# Reviewing a minibinder against a DUF504 domain-containing protein

A histidine on a helix sits at the heart of this binding site, with several arginines and a phenylalanine around it. The target is a DUF504 domain-containing protein from a Candidatus Woesearchaeota archaeon, and the 92-residue minibinder meets it mainly through helices 3 and 4. All structures and binding effects here are model predictions, not experimental findings.

Target sequence: MISIREMLNRIRFDNNLNKEEYMFFYEDRILKSKKSFKFRDIKDFNAFLTIKAGNKAFELPLHRIRKVTRNNKLIWERKNGLQKH

Starting binder: SIRSLRRLLREARRVAEEHGVLRRALRFLRMFQRVLDQLEQHQQQQQQQQENIEEDLRAILDDFIFMIRTRQFTRRRYLIFYEDARDYDLNQ

Folding the sequences together gives this model.
């Protein structure tokens, strides 16, 4: 399975892929809740993603991303190693 | 595997030394080593859970190395990696 960095780069540079179809899911450690963003919400990515949320932006390390969907179908997942079945 | 993660951890130490941030990264590197030692002790009990933990740890360490190599190391970002890896430390 490819890394999330490789997936982001494919979506960014492959003109055959529709960027509007992709959604990313991460866990917010402060609120202890699962949150999401769309590929279009990414203002910049390098070592961290910079993600626009309303009038503000925040940084997110790539390893906190747990799932990616395309048209609401799961296409990539890294299961939480600390979570029981 | 744990063996490949130990090699990656040695690479992370070497990269931190080359970029002059070894002292600032030392707590993370030592804690990560402890996590790998603990994981090795539990390896035979839960193979699937072990594999999921190894993938989590690999993702964290890969991002950490990438941050250093791209000259994006800051104290704020360092603390994020430390916190995320600490979840796996049984002796915290």
């Amino acid at each position: 399975m490819i890394s999330i960095r490789e997936m982001l780069n494919r979506i960014r540079f492959d003109n055959n892929l529709n960027k509007e179809e992709y959604m990313f899911f991460y866990e917010d450690r402060i609120l202890k809740s699962k949150k999401s963003f769309k590929f279009r919400d990414i203002k910049d990515f390098n070592a961290f993603l910079t993600i626009k949320a309303g009038n503000k932006a925040f940084e997110l390390p790539l390893h906190r991303i747990r799932k990616v969907t395309r048209n609401n179908k799961l296409i990539w997942e890294r299961k939480n190693g600390l979570q029981k079945h | 595997s744990i063996r490949s993660l130990r090699r990656l951890l040695r690479e992370a130490r070497r990269v931190a030394e080359e970029h002059g941030v070894l002292r600032r990264a030392l707590r993370f590197l030592r804690m990560f080593q402890r996590v790998l030692d603990q994981l090795e002790q539990h390896q035979q009990q839960q193979q699937q859970q072990q594999e999921n933990i190894e993938e989590d740890l690999r993702a964290i360490l890969d991002d950490f190395i990438f941050m250093i190599r791209t000259r994006q190391f800051t104290r704020r970002r360092y603390l994020i990696f430390y916190e995320d890896a600490r979840d796996y430390d049984l002796n915290q």

Each design mutates the parent sequence, meaning the best binder so far. Residues belong to the binder unless marked as the target's.

## 1. Asp63Asn and Phe66Trp

On helix 3, Asp63 salt-bridges target Arg5 and hydrogen-bonds to target His63, while Phe66 rests against target Arg5 and Ala47. Introduce Asp63Asn and Phe66Trp and what you get is a predicted improvement in binding. Both carry forward.

Asn63 keeps a bond to the histidine and trades the salt bridge for a hydrogen bond to the target's Ala47 backbone. Trp66 adds one to target Asn46. A closer fit to this target loop may explain the gain, though neither mutation is tested alone.

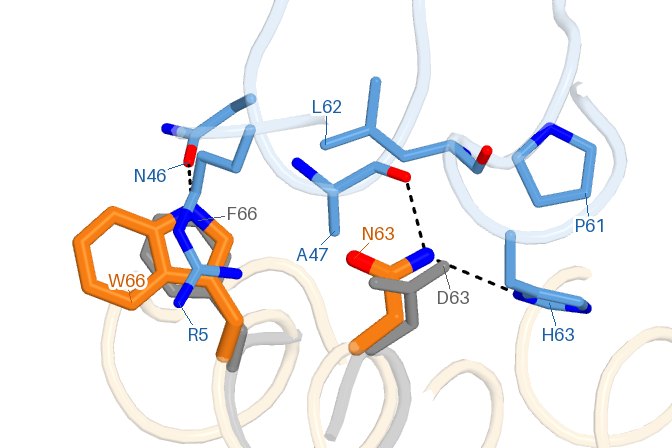
Asp63Asn and Phe66Trp near target Asn46, Ala47 and His63, with old side chains gray, new ones orange and target residues blue. Only one of the repeated predictions is pictured each time, with dashes for its possible hydrogen bonds; the text follows the consensus of the predictions, so the two can differ.

## 2. Gln49Arg and Trp66Ile

Gln49, on helix 3, grazes target Gly81, and Trp66 contacts target Arg5, Asn46 and Ala47. In silico, the Gln49Arg/Trp66Ile variant's affinity declines relative to the parent sequence. Arg49 makes only marginal contact, and Ile66 loses the packing and hydrogen bond with target Asn46, a plausible cost in this background.

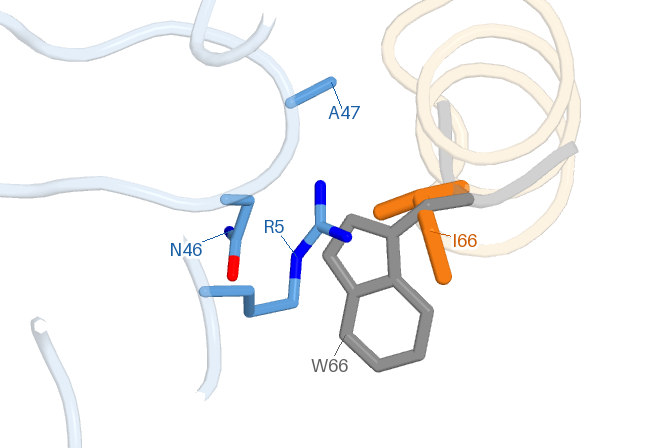
Trp66Ile beside target Arg5, Asn46 and Ala47.

## 3. Glu55Asp, Asn63Phe and Arg77His

Glu55 lies against target Arg78, Asn63 bonds to target Ala47 and His63, and helix 4's Arg77 meets target Phe48 and Glu59. With Glu55Asp, Asn63Phe and Arg77His, binding is expected to fall sharply. No reliable complex emerges, so the cause is uncertain, but phenylalanine cannot make asparagine's side-chain hydrogen bonds.

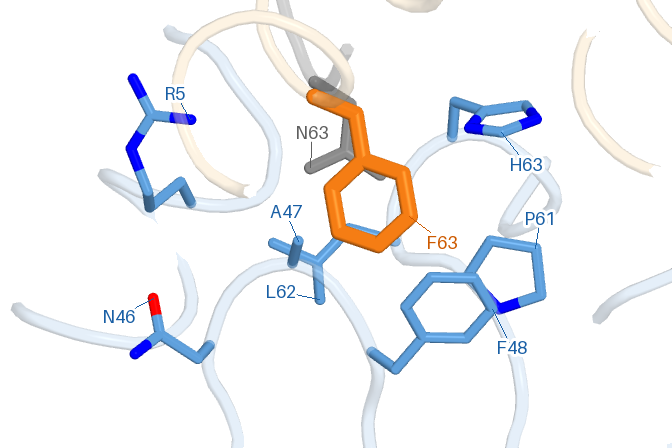
Asn63Phe overlaid on the parent's pose, near target Ala47, Phe48 and His63.

## 4. Asn63Phe, Arg77Lys and Phe81Tyr

Asn63 and Arg77 start with the same partners, and Phe81, on helix 4, nestles against target Phe48 and His63. Introduce Asn63Phe, Arg77Lys and Phe81Tyr and you get a large predicted decline in binding. Again the binder cannot be placed with confidence. The shared Asn63Phe is the natural suspect, perhaps too bulky here, although it is never isolated.

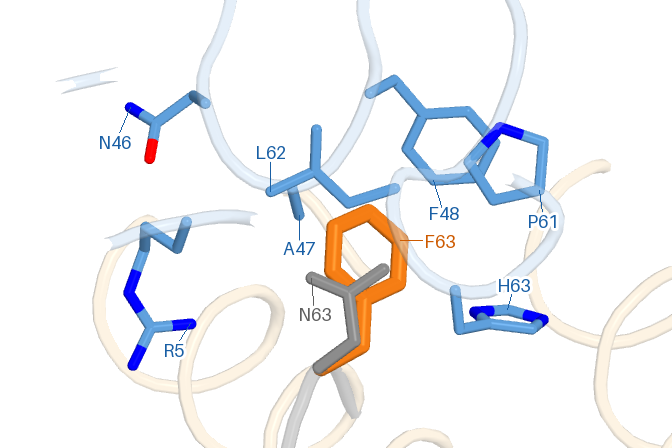
Asn63Phe superimposed on the parent's pose, among target Ala47, Pro61 and His63.

## 5. Asp56Glu and Trp66Glu

Asp56, on helix 3, salt-bridges target Arg66 and Arg78 and bonds to the target's Gly81 backbone, while Trp66 reaches target Asn46. Computed affinity for the Asp56Glu/Trp66Glu variant drops below that of the parent sequence. Glu56 keeps the salt bridges but loses the backbone bond, possibly because it is too long. Glu66 gives up target Asn46, so either mutation could be responsible.

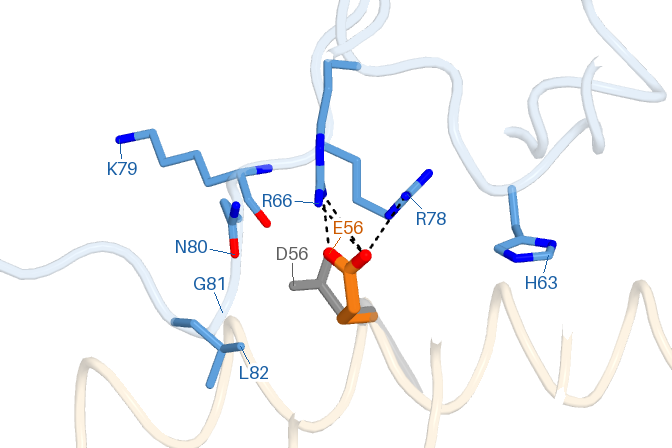
Asp56Glu with target Arg66, Arg78 and Gly81.

## 6. Gln49Ser, Asn52Ser and Glu55Leu

Along helix 3, Gln49 and Asn52 skim the target loop around Gly81, and Glu55 leans on target Arg78. Once Gln49Ser, Asn52Ser and Glu55Leu are in place, binding is expected to increase. This becomes the parent sequence.

The serines remain peripheral and Leu55 meets the same arginine, so the contacts do not explain the gain. Leucine may suit the arginine's aliphatic stem or stabilize the helix.

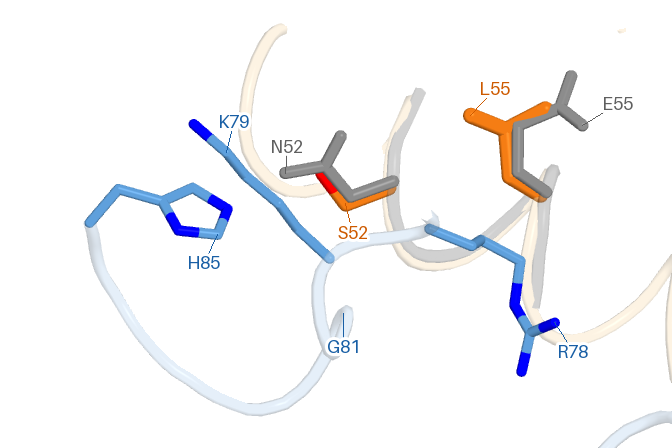
Asn52Ser and Glu55Leu near target Arg78, Lys79 and Gly81.

## 7. Ile53Leu and Ile80Glu

Ile53, on helix 3, touches target Gly81, and Ile80, on helix 4, touches target Phe48. Introduce Ile53Leu and Ile80Glu and the result is a steep loss of predicted binding.

Leu53 shifts to target Leu82. Glu80 gains a salt bridge to target Arg64, but Asp62 and Glu83 lose theirs to target Arg5 and Arg29, respectively. Holding a charge against the phenylalanine ring may cost more than the new pairing returns.

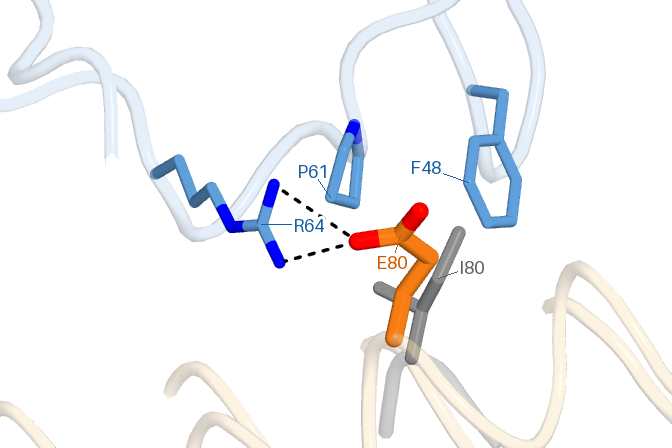
Ile80Glu among target Phe48, Pro61 and Arg64.

## 8. Gln46Asp, Ser49Arg and Trp66Ile

Loop residue Gln46 has no lasting target contact, Ser49 brushes target Gly81, and Trp66 now rests on target Arg5 and Ala47 only. In silico, the Gln46Asp/Ser49Arg/Trp66Ile variant's affinity improves greatly, and all three mutations carry forward.

Arg49 hydrogen-bonds to the target's Gly81 backbone, Ile66 preserves the packing, and Asp46 finds no steady partner. Arg49 and Ile66 also appear in design 2, with the opposite outcome, so context seems to matter. Here arginine finds a bond, and tryptophan has no bond to target Asn46 left to lose. Asp46 might also help through long-range attraction to the basic site.

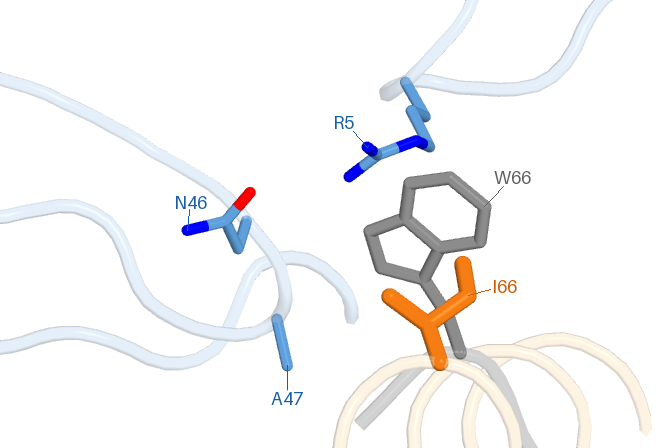
Trp66Ile with target Arg5, Asn46 and Ala47.

## 9. Leu55Arg and Phe81Trp

Leu55 contacts target Arg78, and Phe81 contacts target Phe48 and His63. With Leu55Arg and Phe81Trp, binding is expected to decrease substantially. Trp81 keeps the histidine but leaves target Phe48 for target Ala47 and Pro61, and Ile80 loses that phenylalanine too. The larger ring probably disturbs the hydrophobic patch, while Arg55 puts like charges together.

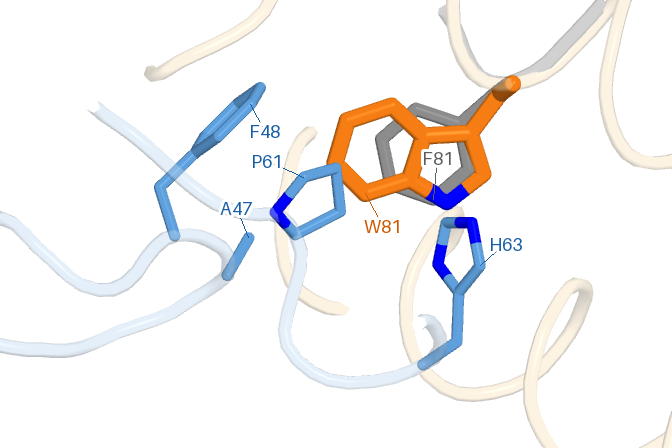
Phe81Trp amid target Ala47, Phe48, Pro61 and His63.

## 10. Ala59Thr and Ile66Asn

On helix 3, Ala59 sits against target Arg78, and Ile66 against target Arg5 and Ala47. Introduce Ala59Thr and Ile66Asn and you get no clear shift in predicted binding, so the parent sequence stays. Thr59 adds contact with target His63, and Asn66 releases target Ala47, which Met67 picks up. These small changes may cancel.

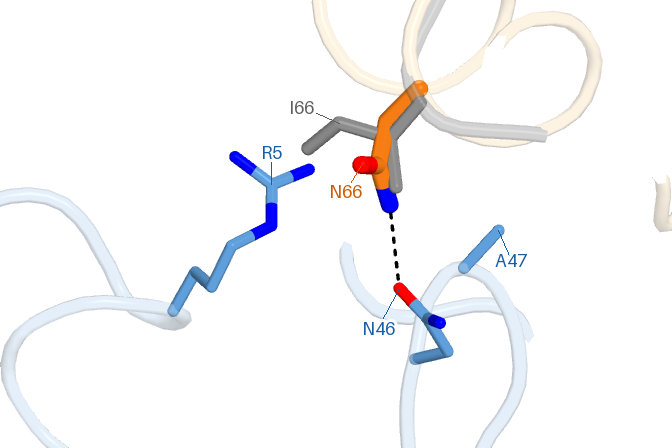
Ile66Asn beside target Arg5, Asn46 and Ala47.

## 11. Asp56Asn, Asn63Ser and Asn91His

Asp56 pairs with target Arg66 and Arg78, Asn63 bonds to target Ala47 and His63, and loop residue Asn91 has no regular partner. Modelled affinity for the Asp56Asn/Asn63Ser/Asn91His variant declines. Asn56 replaces the salt bridges with hydrogen bonds, Ser63 scarcely reaches the target, and His91 stays unengaged. Lost charge at 56 and lost reach at 63 are both plausible causes.

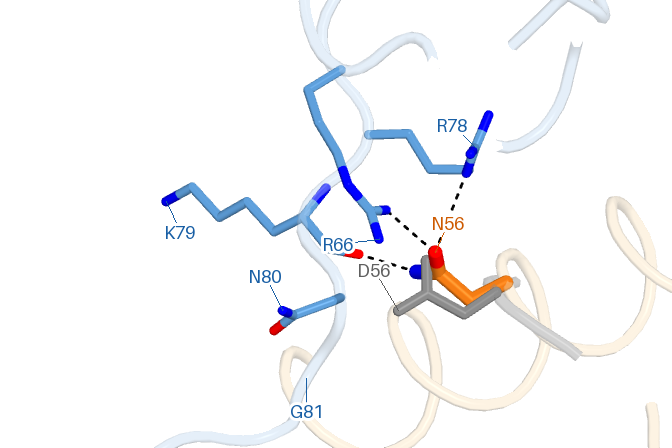
Asp56Asn with target Arg66, Arg78, Lys79 and Asn80.

## 12. Asn63Asp, Arg77His and Glu83Asn

Asn63 bonds to the target's Ala47 backbone. On helix 4, Arg77 salt-bridges target Glu59, and Glu83 pairs with target Arg29 and Arg64. Once Asn63Asp, Arg77His and Glu83Asn are made, binding is expected to decrease.

Asp63 holds target His63 but loses the alanine, His77 reduces its salt bridge to a hydrogen bond, and Asn83 only grazes target Arg29. Weaker charge pairing probably contributes.

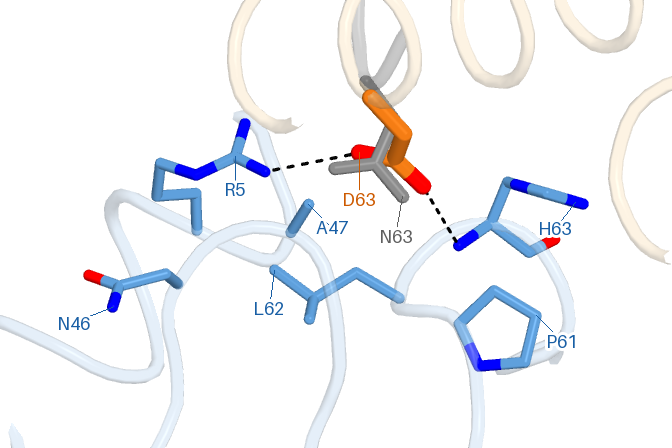
Asn63Asp near target Arg5, Ala47 and His63.

## 13. Ile66Leu, Asp84Val and Tyr88Phe

Ile66 touches target Arg5 and Ala47. On helix 4, Asp84 salt-bridges target Arg29 and Arg64 and hydrogen-bonds to target His63, while Tyr88 covers target Leu82. Introduce Ile66Leu, Asp84Val and Tyr88Phe and predicted binding falls a long way. There is no dependable structure to inspect, but Asp84Val is the least conservative mutation and the likeliest cause.

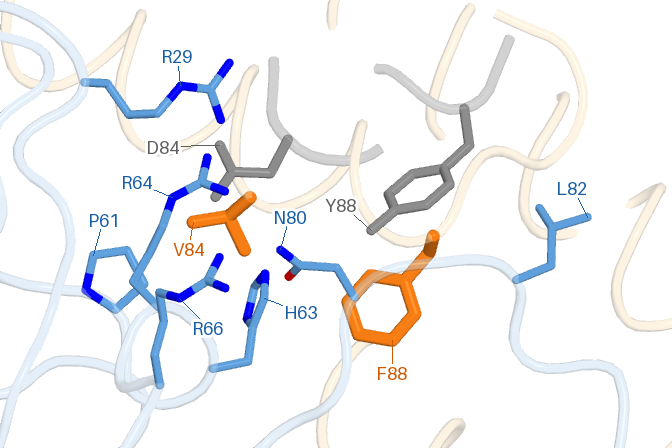
Asp84Val and Tyr88Phe with target Arg29, His63, Arg64 and Leu82.

## 14. Gln72Leu, Asp87Asn and Tyr88Met

Loop residue Gln72 meets target Asn46, Asp87 salt-bridges target Arg29, and Tyr88 lies on target Leu82. In silico, the Gln72Leu/Asp87Asn/Tyr88Met variant's affinity is lower than that of the parent sequence. Met88 keeps its partner, but Leu72 and Asn87 make only glancing contact. The lost salt bridge may matter, as may contacts lost by Asp56, Ile80 and Glu83.

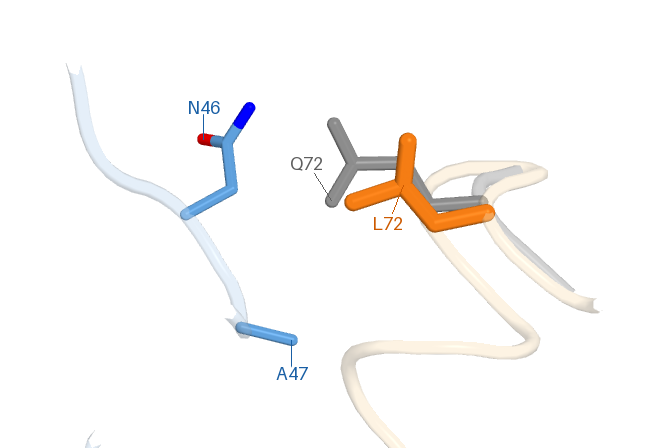
Gln72Leu beside target Asn46 and Ala47.

## 15. Ala59Arg and Ile66Pro

Ala59 faces target Arg78, and Ile66 faces target Arg5 and Ala47. With Ala59Arg and Ile66Pro, binding is expected to drop far below that of the parent sequence. The model settles on no trustworthy arrangement. Proline likely distorts helix 3, and arginine may crowd and repel its target counterpart.

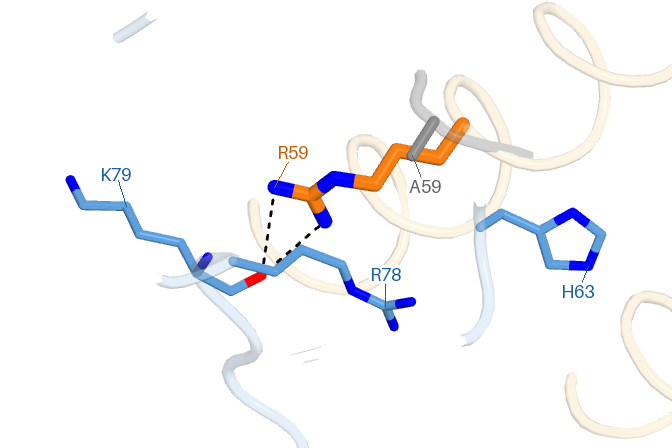
Ala59Arg near target His63, Arg78 and Lys79.

## 16. Asp56Leu, Ile60Val and Gln72Met

Asp56 engages target Arg66, Arg78 and Gly81, Ile60 on helix 3 touches target His63, and Gln72 touches target Asn46. Introduce Asp56Leu, Ile60Val and Gln72Met and what you get is a large decline in modelled binding.

Leu56 lies against target Arg78 and Leu82 without aspartate's polar bonds, probably the main cost. Val60 keeps the histidine, Met72 moves to target Phe48, and Asn63 loses its bond to target Ala47.

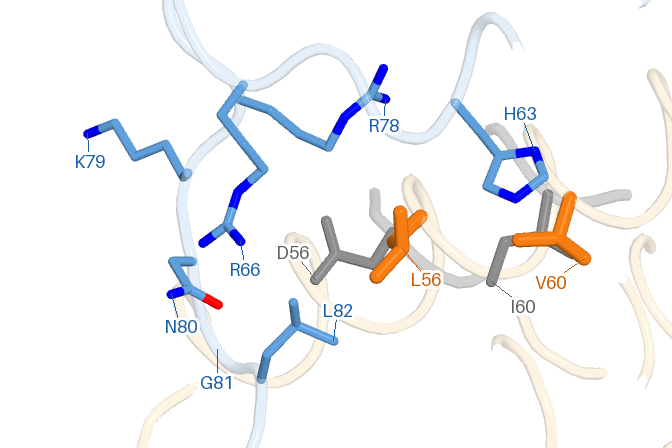
Asp56Leu and Ile60Val with target His63, Arg66, Arg78 and Leu82.

## What this target wants from a binder

Design 8 is the best overall, with a confidently modelled interface and far better predicted binding than the start. It carries Gln46Asp, Gln49Arg, Asn52Ser, Glu55Leu, Asp63Asn and Phe66Ile.

Final binder: SIRSLRRLLREARRVAEEHGVLRRALRFLRMFQRVLDQLEQHQQQDQQRQESIELDLRAILDNFIIMIRTRQFTRRRYLIFYEDARDYDLNQ

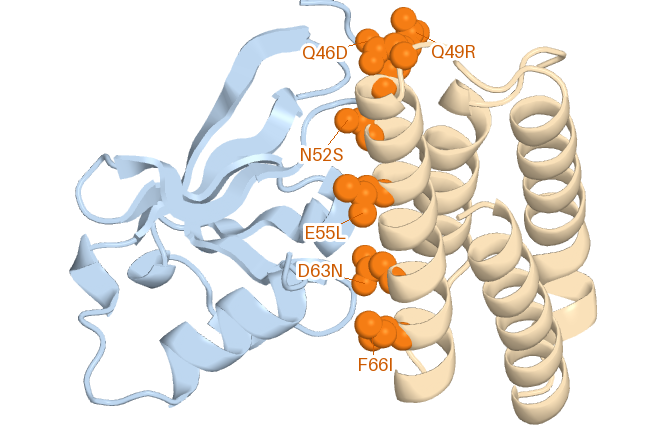
The final complex, with the target pale blue, the binder pale orange and side chains that differ from the start as orange spheres.

Every design combines mutations, so preferences at single positions are inferences. The predictions favor carboxylates facing the target's arginines: Asp56 for target Arg66 and Arg78, and Glu83, Asp84 and Asp87 for the target's Arg29 and Arg64 patch. Arg76 and Arg77 answer target Glu59.

They also favor hydrophobic Ile60, Ile80 and Phe81 around target His63 and Phe48, with Asn63 and Arg49 donating hydrogen bonds to the target's loop backbones. Position 66 is more permissive, taking tryptophan or isoleucine depending on context, or asparagine alongside Thr59.

The predictions argue against neutralizing those carboxylates, lengthening Asp56, enlarging Phe81, or placing an aromatic ring at 63, an acid at 80, arginine at 55 or 59, or proline in helix 3.